# Editing an antibody Fv against a *Janibacter hoylei* lysin domain protein

A tryptophan set in a helix, directly before a proline, is the most distinctive residue of the site examined here. The target was the peptidoglycan-binding lysin domain-containing protein of *Janibacter hoylei*, possibly represented by a single domain.

Target sequence: MVRRGDSLWSIVRAQLGPGATDAEIADAWPRWHAANARRVGPDPHLLLPGTRLVPPTDRHEPGTSPTTKGTP

Starting antibody Fv: VH: EVQLVESGGSVVQPGRALRLSCAASGISLLLTWMYWVRQAPGKGLEWLGVITGRHGITYYADSVKGRFTISRDNSKNTLYLQMNSLRIEDTAVYYCAKADFTSSSGRIFLDVWGQGTTVTVSS VL: QSVLTQPRSVSGSPGQSVTISCTGTSSDVRLYDYLSWYQQHPGKAPKFMIYDVSKRASGVPDRFSGSKSGNTASLIISGLQAEDEADYYCSSTSRNFKQVFGGGTQLTVL

Folding the sequences together gives this model.
């Protein structure tokens, strides 16, 4: 449940863990917005207290991120 | 120091295709959201699209959706804009820009811009 | 679908202060919480100046400042100098991470 002062960005950071980098948050953020668009609306920065959010379930495993992407 | 250099702009006829490049240095495009923005002569800035970092998810302006494609080659650290079915109203200077985020709330700003490359669509 | 409205032009004399406004429609009242500003000299790329309404980018003189009140954000340029003559754009994020730009304001230094 969304608390006063929360943003979708800060909620995604909390779900990924306290060591999440800005790049990791930015990778998950659009999927969180898409999964919750009906509850949150079209603005990715508008988040009303009391909104119930669901994690995106179809694109990534919960927990530890795979490291197989982004070969230089 | 982050630098972005666009190239590939030229004069082409309506209906043709053109691919623009944006060579990046000082950052890895794999980890970086990149934006394309254009500016028609005498007009303001117009957002065209964005590619996100690791997963490469793309979003496009309605005016170019279906005609333009954003891609990148991570081994060359280069961003591309493929423009198909060009129209006279696509005449503009095309910029690539790097996004950054506020750590507290993820607000997006475009902190580094390339110099631009000019596309002229005329018969 | 949000629109950021700027005046087409403003002017000021050297040493004076000018204010450039950026006003959103009522449907997008939250745009001003994360607005950024860009400066563009003729023939040049935009230059990042202000983010998060009021924070200056690295290297931007402190005579440039930003603020907001209600649905209007402002870029304030004090101690106006000839090189400040440029176009100025406000910007914010909208649906699907789109960057919305204002129409631009031409600043003339008289």

No affinity was measured; all structures and binding outcomes below are computational predictions. Binder residues carry the prefix VH or VL, and numbering runs sequentially along each chain rather than following an antibody scheme. Each candidate was made from, and compared with, the parent, meaning the best design at that point. The starting Fv had no reliable placement on the target.

## 1. VH Ile108Tyr/VL Phe97Leu

VH Ile108Tyr/VL Phe97Leu reduced predicted binding. The edits added an aromatic ring to CDR-H3 and removed one from CDR-L3. Neither parent nor candidate could be placed with confidence, so contacts offered no explanation.

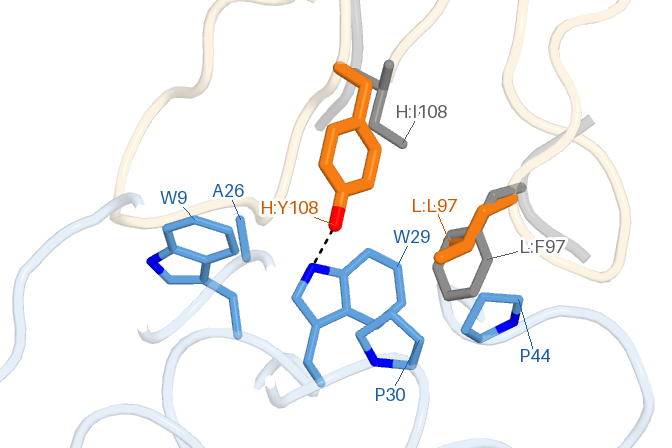
VH Ile108Tyr/VL Phe97Leu, with old side chains gray, new ones orange, and target Trp9, Trp29, Pro30 and Pro44 blue. The close-ups each come from a single predicted structure, whose polar contacts are dashed; some don't hold up in repeat predictions, and the text doesn't count them.

## 2. VH Ser105Trp/VL Phe97Gln

With VH Ser105Trp/VL Phe97Gln, predicted affinity was lower. A small CDR-H3 residue became bulky while the CDR-L3 ring became a polar amide. The binding mode remained uncertain, and neither edit could be singled out.

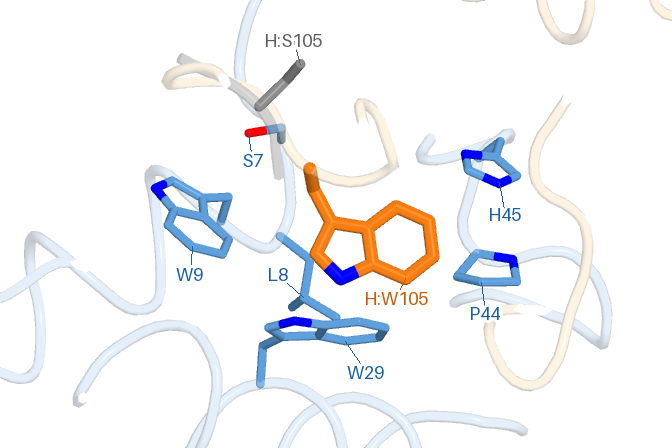
VH Ser105Trp with target Ser7, Trp9, Trp29 and His45.

## 3. VL Ser94Val/VL Phe97Trp

VL Ser94Val/VL Phe97Trp left predicted binding essentially unchanged and was not kept. In CDR-L3, the new indole lay against target Trp29, Pro30, His33 and Pro44, and the valine grazed target Asp43 and Pro44. Plausible ring packing thus brought no clear advantage.

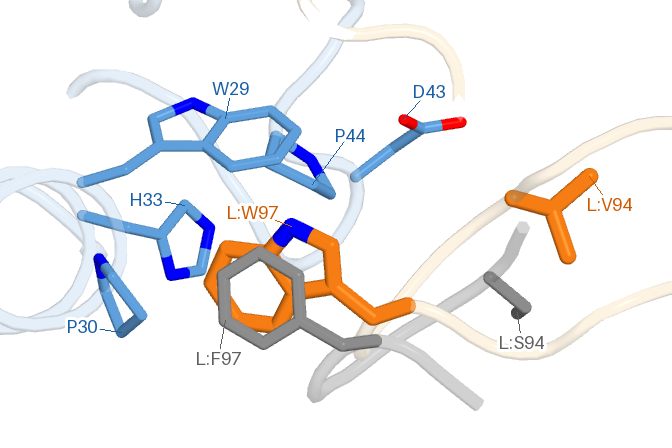
VL Ser94Val/VL Phe97Trp with target Trp29, Pro30, His33, Asp43 and Pro44.

## 4. VH His55Tyr/VH Thr102Val

The VH His55Tyr/VH Thr102Val candidate was predicted to bind more tightly and became the parent. Unlike the starting Fv, it adopted a defined pose: VH Tyr55 in CDR-H2 rested against target Asp27, and VH Val102 in CDR-H3 brushed target Trp9. Either the broader ring or the less polar valine may have helped; they were not tested separately.

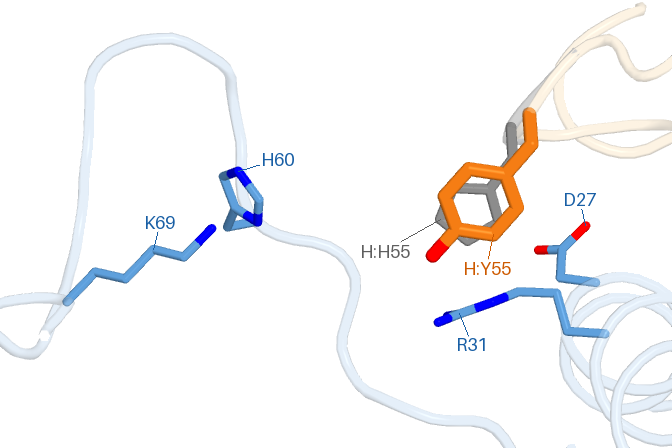
VH His55Tyr with target Asp27, Arg31, His60 and Lys69.

## 5. VH Ser105Thr

Predicted affinity stayed about level with VH Ser105Thr, and the parent was retained. Although the pose shifted, threonine made the same glancing contacts from CDR-H3 as serine, with target Ser7, Trp9 and His45. The added methyl group apparently found little to grip.

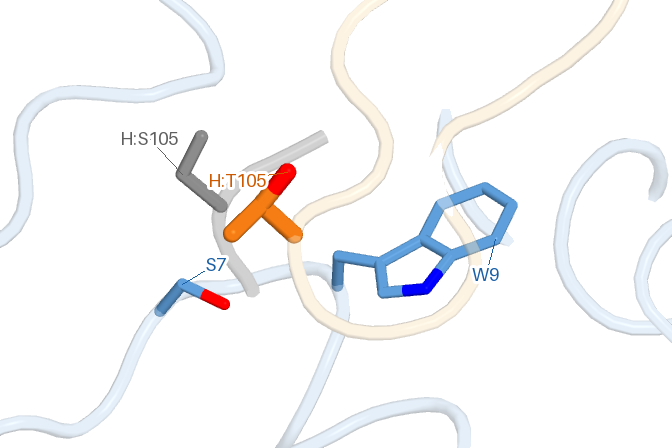
VH Ser105Thr with target Ser7 and Trp9.

## 6. VH Ser105Thr/VL Arg95Asp

VH Ser105Thr/VL Arg95Asp improved predicted binding, and both edits were carried forward. VH Thr105 skimmed target Trp9 and His45 but no longer Ser7, while VL Asp95 in CDR-L3 leaned on target Pro42 as arginine had. Because threonine alone had been neutral, the charge reversal probably mattered, by itself or in combination. The contacts did not reveal why.

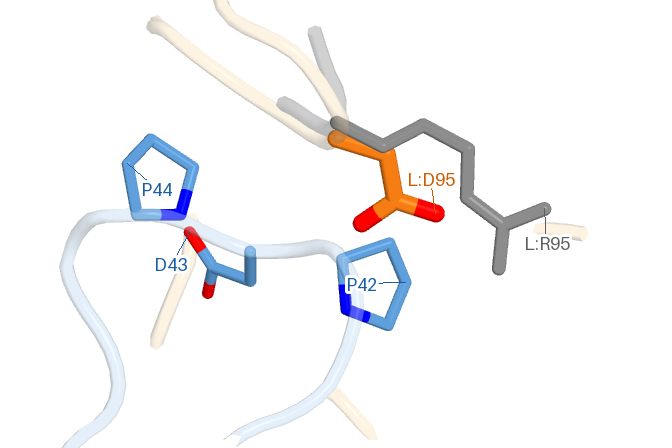
VL Arg95Asp with target Pro42, Asp43 and Pro44.

## 7. VL Asn96Tyr

VL Asn96Tyr was predicted to bind much more weakly. In the parent, this CDR-L3 residue formed a backbone-to-backbone hydrogen bond with target Pro42; the candidate had no dependable pose. Such a bond does not require asparagine, so the loop, as it stood, may have struggled to accommodate the ring.

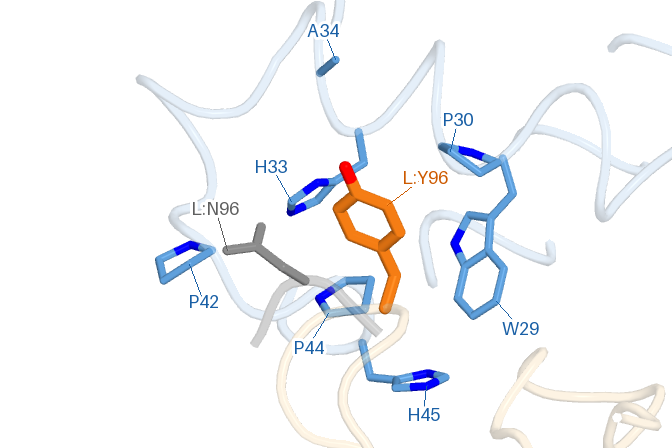
VL Asn96Tyr laid onto the parent's pose, with target His33, Ala34, Pro42 and Pro44.

## 8. VH Tyr55Pro/VL Asp95Leu

After VH Tyr55Pro/VL Asp95Leu, predicted affinity was far lower. VH Tyr55 had lain against target Asp27 and Arg31, and VL Asp95 against target Pro42, but placement now became uncertain. Proline removed an aromatic face and may have distorted CDR-H2, although losing the CDR-L3 carboxylate could also have contributed.

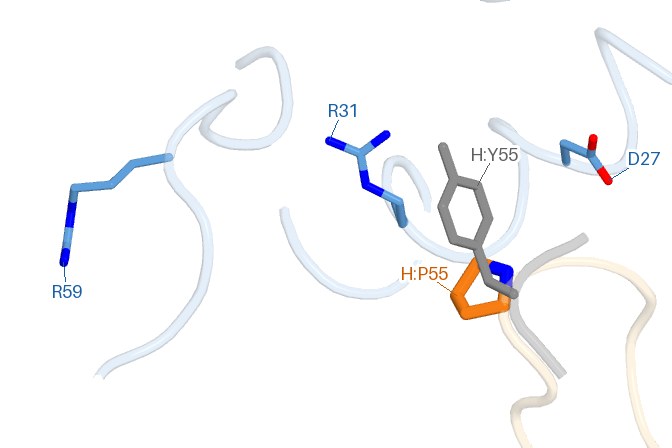
VH Tyr55Pro with target Asp27, Arg31 and Arg59.

## 9. VH Trp33Leu

VH Trp33Leu sharply reduced predicted binding. The CDR-H1 indole had covered target Ala26, Trp29 and Pro30, and no trustworthy pose remained without it. Leucine is also hydrophobic, suggesting that this helical surface needed the breadth and flatness of the ring.

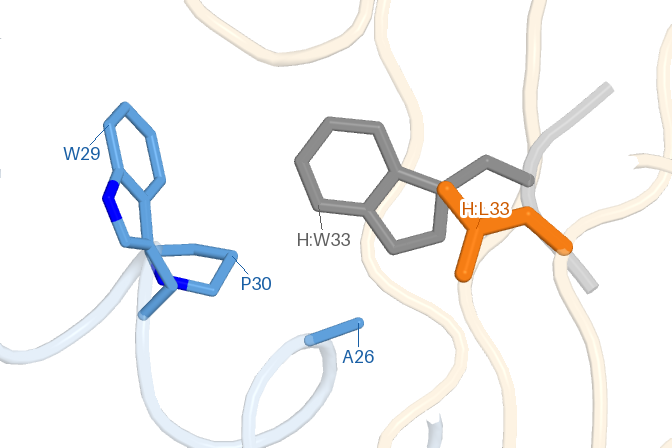
VH Trp33Leu with target Ala26, Trp29 and Pro30.

## 10. VH Phe101Met/VH Gly106His

For VH Phe101Met/VH Gly106His, much weaker binding was predicted. In the parent's CDR-H3, VH Phe101 nestled against target Trp9, Ala26 and Trp29, while VH Gly106 lightly contacted target Trp9, Trp29 and His45. The candidate could not be reliably positioned, perhaps through loss of the rigid phenyl ring, crowding at the former glycine, or both.

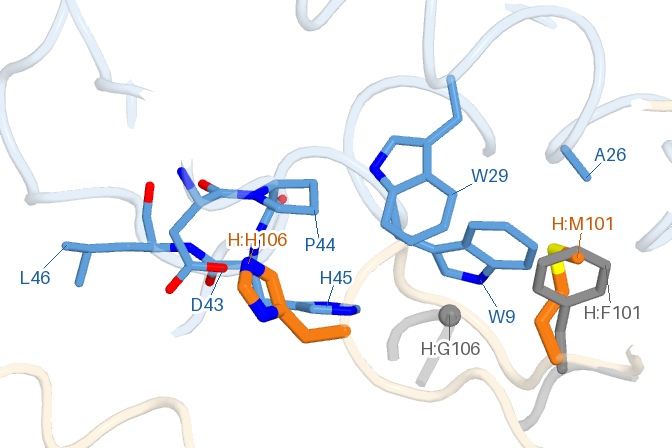
VH Phe101Met/VH Gly106His laid onto the parent's pose, with target Trp9, Ala26, Trp29 and His45.

## 11. VH Phe101Ile/VH Thr105Ser

VH Phe101Ile/VH Thr105Ser lowered predicted affinity. Isoleucine kept contact with target Trp9 but lost Ala26 and Trp29, and serine regained a faint contact with target Ser7. Elsewhere, VH Arg54 traded packing against target Asp27 for a salt bridge. Since serine and threonine had been interchangeable in candidate 5, the missing ring was the likelier cause.

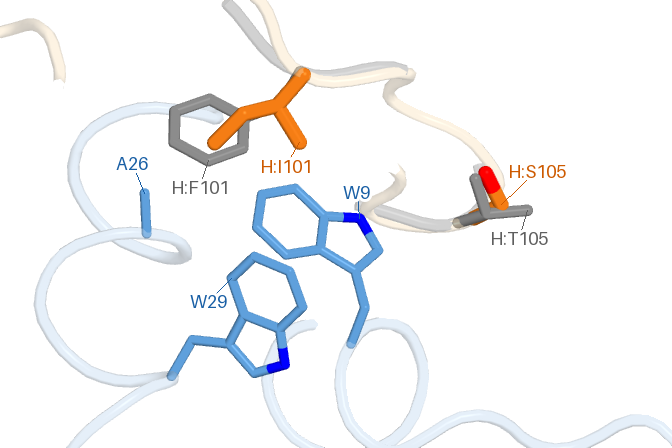
VH Phe101Ile/VH Thr105Ser with target Trp9, Ala26 and Trp29.

## 12. VL Thr93Asp

With VL Thr93Asp, predicted affinity was higher, and this candidate became the parent. The CDR-L3 threonine had simply rested against target His45; aspartate preserved that contact and added a hydrogen bond. A carboxylate is a good acceptor for an imidazole NH, which plausibly explained the gain.

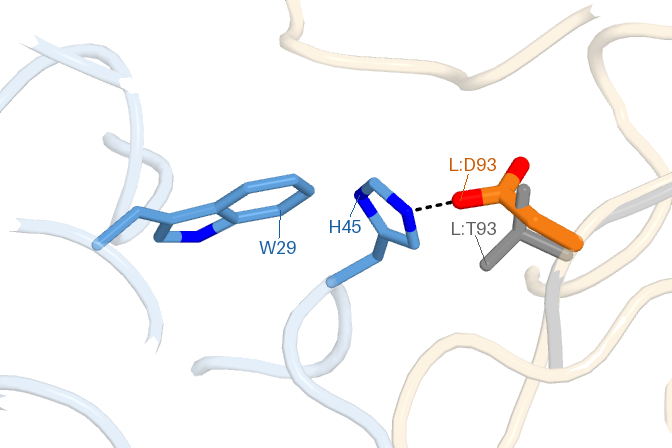
VL Thr93Asp with target Trp29 and His45.

## 13. VH Thr52Phe/VL Phe97Met

VH Thr52Phe/VL Phe97Met greatly reduced predicted binding and left the pose unresolved. VL Phe97 had sat against target Trp29, Pro30, His33 and Pro44, whereas VH Thr52 in CDR-H2 only just reached target Pro30. Flexible methionine may have matched that cluster of rings poorly, but added bulk in CDR-H2 was also a possible cause.

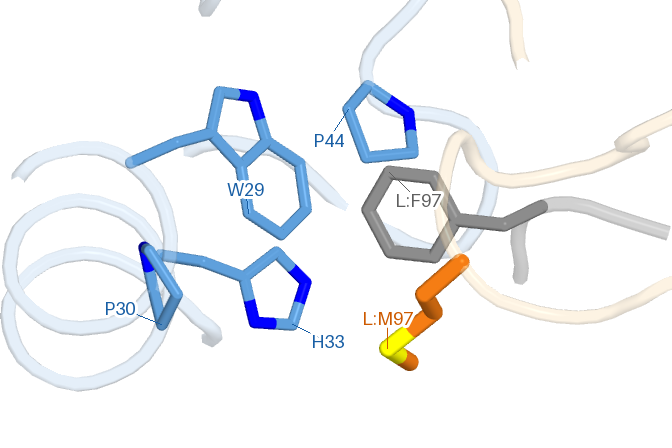
VL Phe97Met with target Trp29, Pro30, His33 and Pro44.

## 14. VL Asn96Tyr

VL Asn96Tyr, now made in the parent carrying VL Asp93, again gave far lower predicted affinity. The pose with its main-chain hydrogen bond to target Pro42 gave way to an uncertain one. The added bond to target His45 evidently could not compensate.

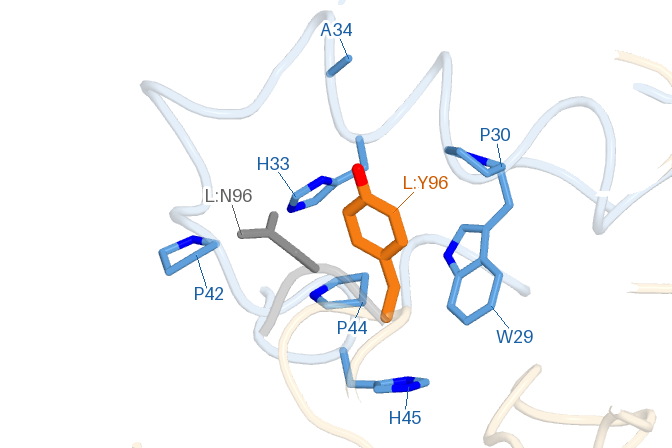
VL Asn96Tyr superimposed on the parent's pose, with target Trp29, His33, Pro42 and His45.

## 15. VL Tyr32Ile/VL Asn96Tyr

The VL Tyr32Ile/VL Asn96Tyr candidate was predicted to bind far more weakly and lacked a credible placement. VL Tyr32 in CDR-L1 had made no persistent target contact, while VL Asn96 had bonded to the backbone of target Pro42. VL Asn96Tyr alone sufficed for a large loss, and the isoleucine did not rescue it.

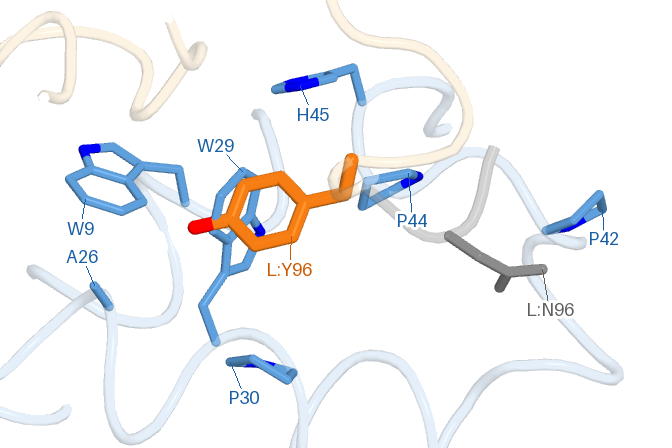
VL Asn96Tyr laid onto the parent's pose, with target Trp29, Pro30, Pro42 and Pro44.

## 16. VH Arg54Ser

VH Arg54Ser made no appreciable difference to predicted binding and was not adopted. This CDR-H2 position kept its backbone hydrogen bond to target Asp27, and a side-chain hydrogen bond replaced arginine's packing. VH Leu31 also gained contact with target Asp27, and new hydrogen bonds joined VH Trp33 to the target Ala26 backbone and VH Tyr55 to target Arg31. These additions may merely have offset the lost packing.

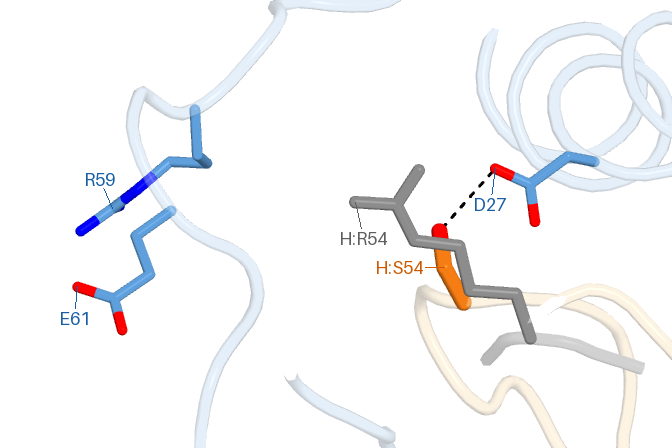
VH Arg54Ser with target Asp27, Arg59 and Glu61.

## 17. VL Ser94Gly/VL Asn96Tyr

With VL Ser94Gly/VL Asn96Tyr, predicted binding was about unchanged, so the parent stood. VL Tyr96 retained the backbone bond to target Pro42 and settled against target His33 and Pro42. VL Gly94 grazed target Pro44, losing serine's light contact with Asp43. Only the glycine distinguished this design from candidate 14, suggesting that extra room or backbone freedom let CDR-L3 accept the tyrosine.

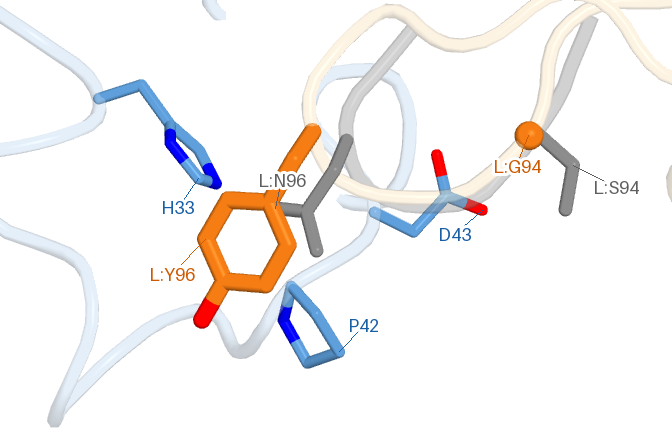
VL Ser94Gly/VL Asn96Tyr with target His33, Pro42 and Asp43.

## 18. VL Asp93Gly

VL Asp93Gly was predicted to bind more weakly. Removing the side chain eliminated both the hydrogen bond and the packing with target His45, supporting the interpretation of candidate 12. Elsewhere, VL Leu31 picked up target Leu46, while VH Tyr55 lost contact with target Arg31.

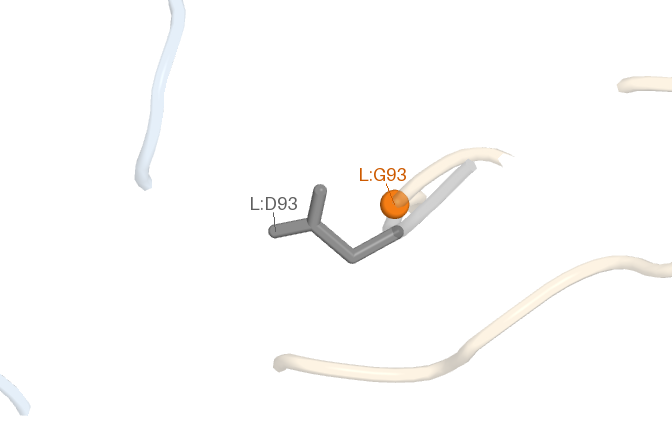
VL Asp93Gly, with the parent laid onto the candidate's pose and no target residue near enough to draw.

## Final design

Candidate 12 was the best overall, carrying VH His55Tyr/VH Thr102Val/VH Ser105Thr/VL Thr93Asp/VL Arg95Asp. Its predicted affinity was far higher than that of the starting Fv, and its interface was modelled with moderate confidence.

Final sequence: VH: EVQLVESGGSVVQPGRALRLSCAASGISLLLTWMYWVRQAPGKGLEWLGVITGRYGITYYADSVKGRFTISRDNSKNTLYLQMNSLRIEDTAVYYCAKADFVSSTGRIFLDVWGQGTTVTVSS VL: QSVLTQPRSVSGSPGQSVTISCTGTSSDVRLYDYLSWYQQHPGKAPKFMIYDVSKRASGVPDRFSGSKSGNTASLIISGLQAEDEADYYCSSDSDNFKQVFGGGTQLTVL

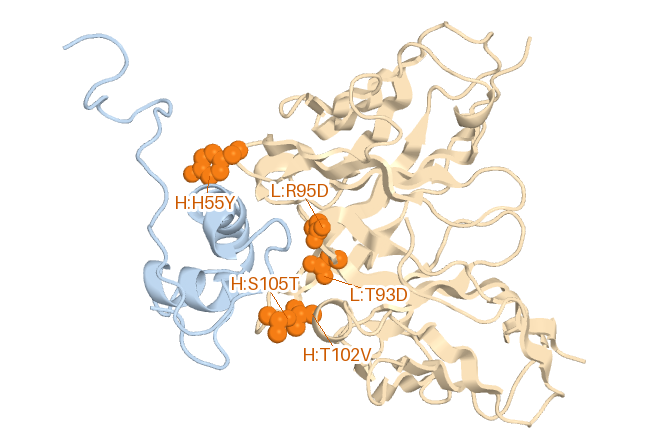
The final complex, with the target pale blue, the binder pale orange and side chains that differ from the start as orange spheres.

## What the target wants from a binder

The predictions favored aromatic side chains around target Trp29. VH Trp33, VH Phe101 and VL Phe97 surrounded it, assisted by VH Ile108, while VH Tyr55 covered target Asp27 and Arg31.

Polar contacts completed the interface. The best supported was VL Asp93, a hydrogen-bond partner for target His45, which VH Arg107 also contacted. VH Ser103, never edited, hydrogen-bonded to target Asp22 and, through its backbone, to target Trp9 and Arg13. Backbone bonds from VH Arg54 to target Asp27 and from VL Asn96 to target Pro42 allowed some side-chain variation. Aspartate was preferred to arginine at VL 95 alongside VH Thr105, despite the nearby like charge of target Asp43.

The predictions argued against replacing the central aromatics with aliphatic or polar residues, although only VH Trp33 was tested alone. They also disfavored glycine at VL 93, and tyrosine at VL 96 unless glycine occupied VL 94. Proline at VH 55 and added bulk at VH 52 or VH 106 remained suspect, each having appeared only in a paired edit.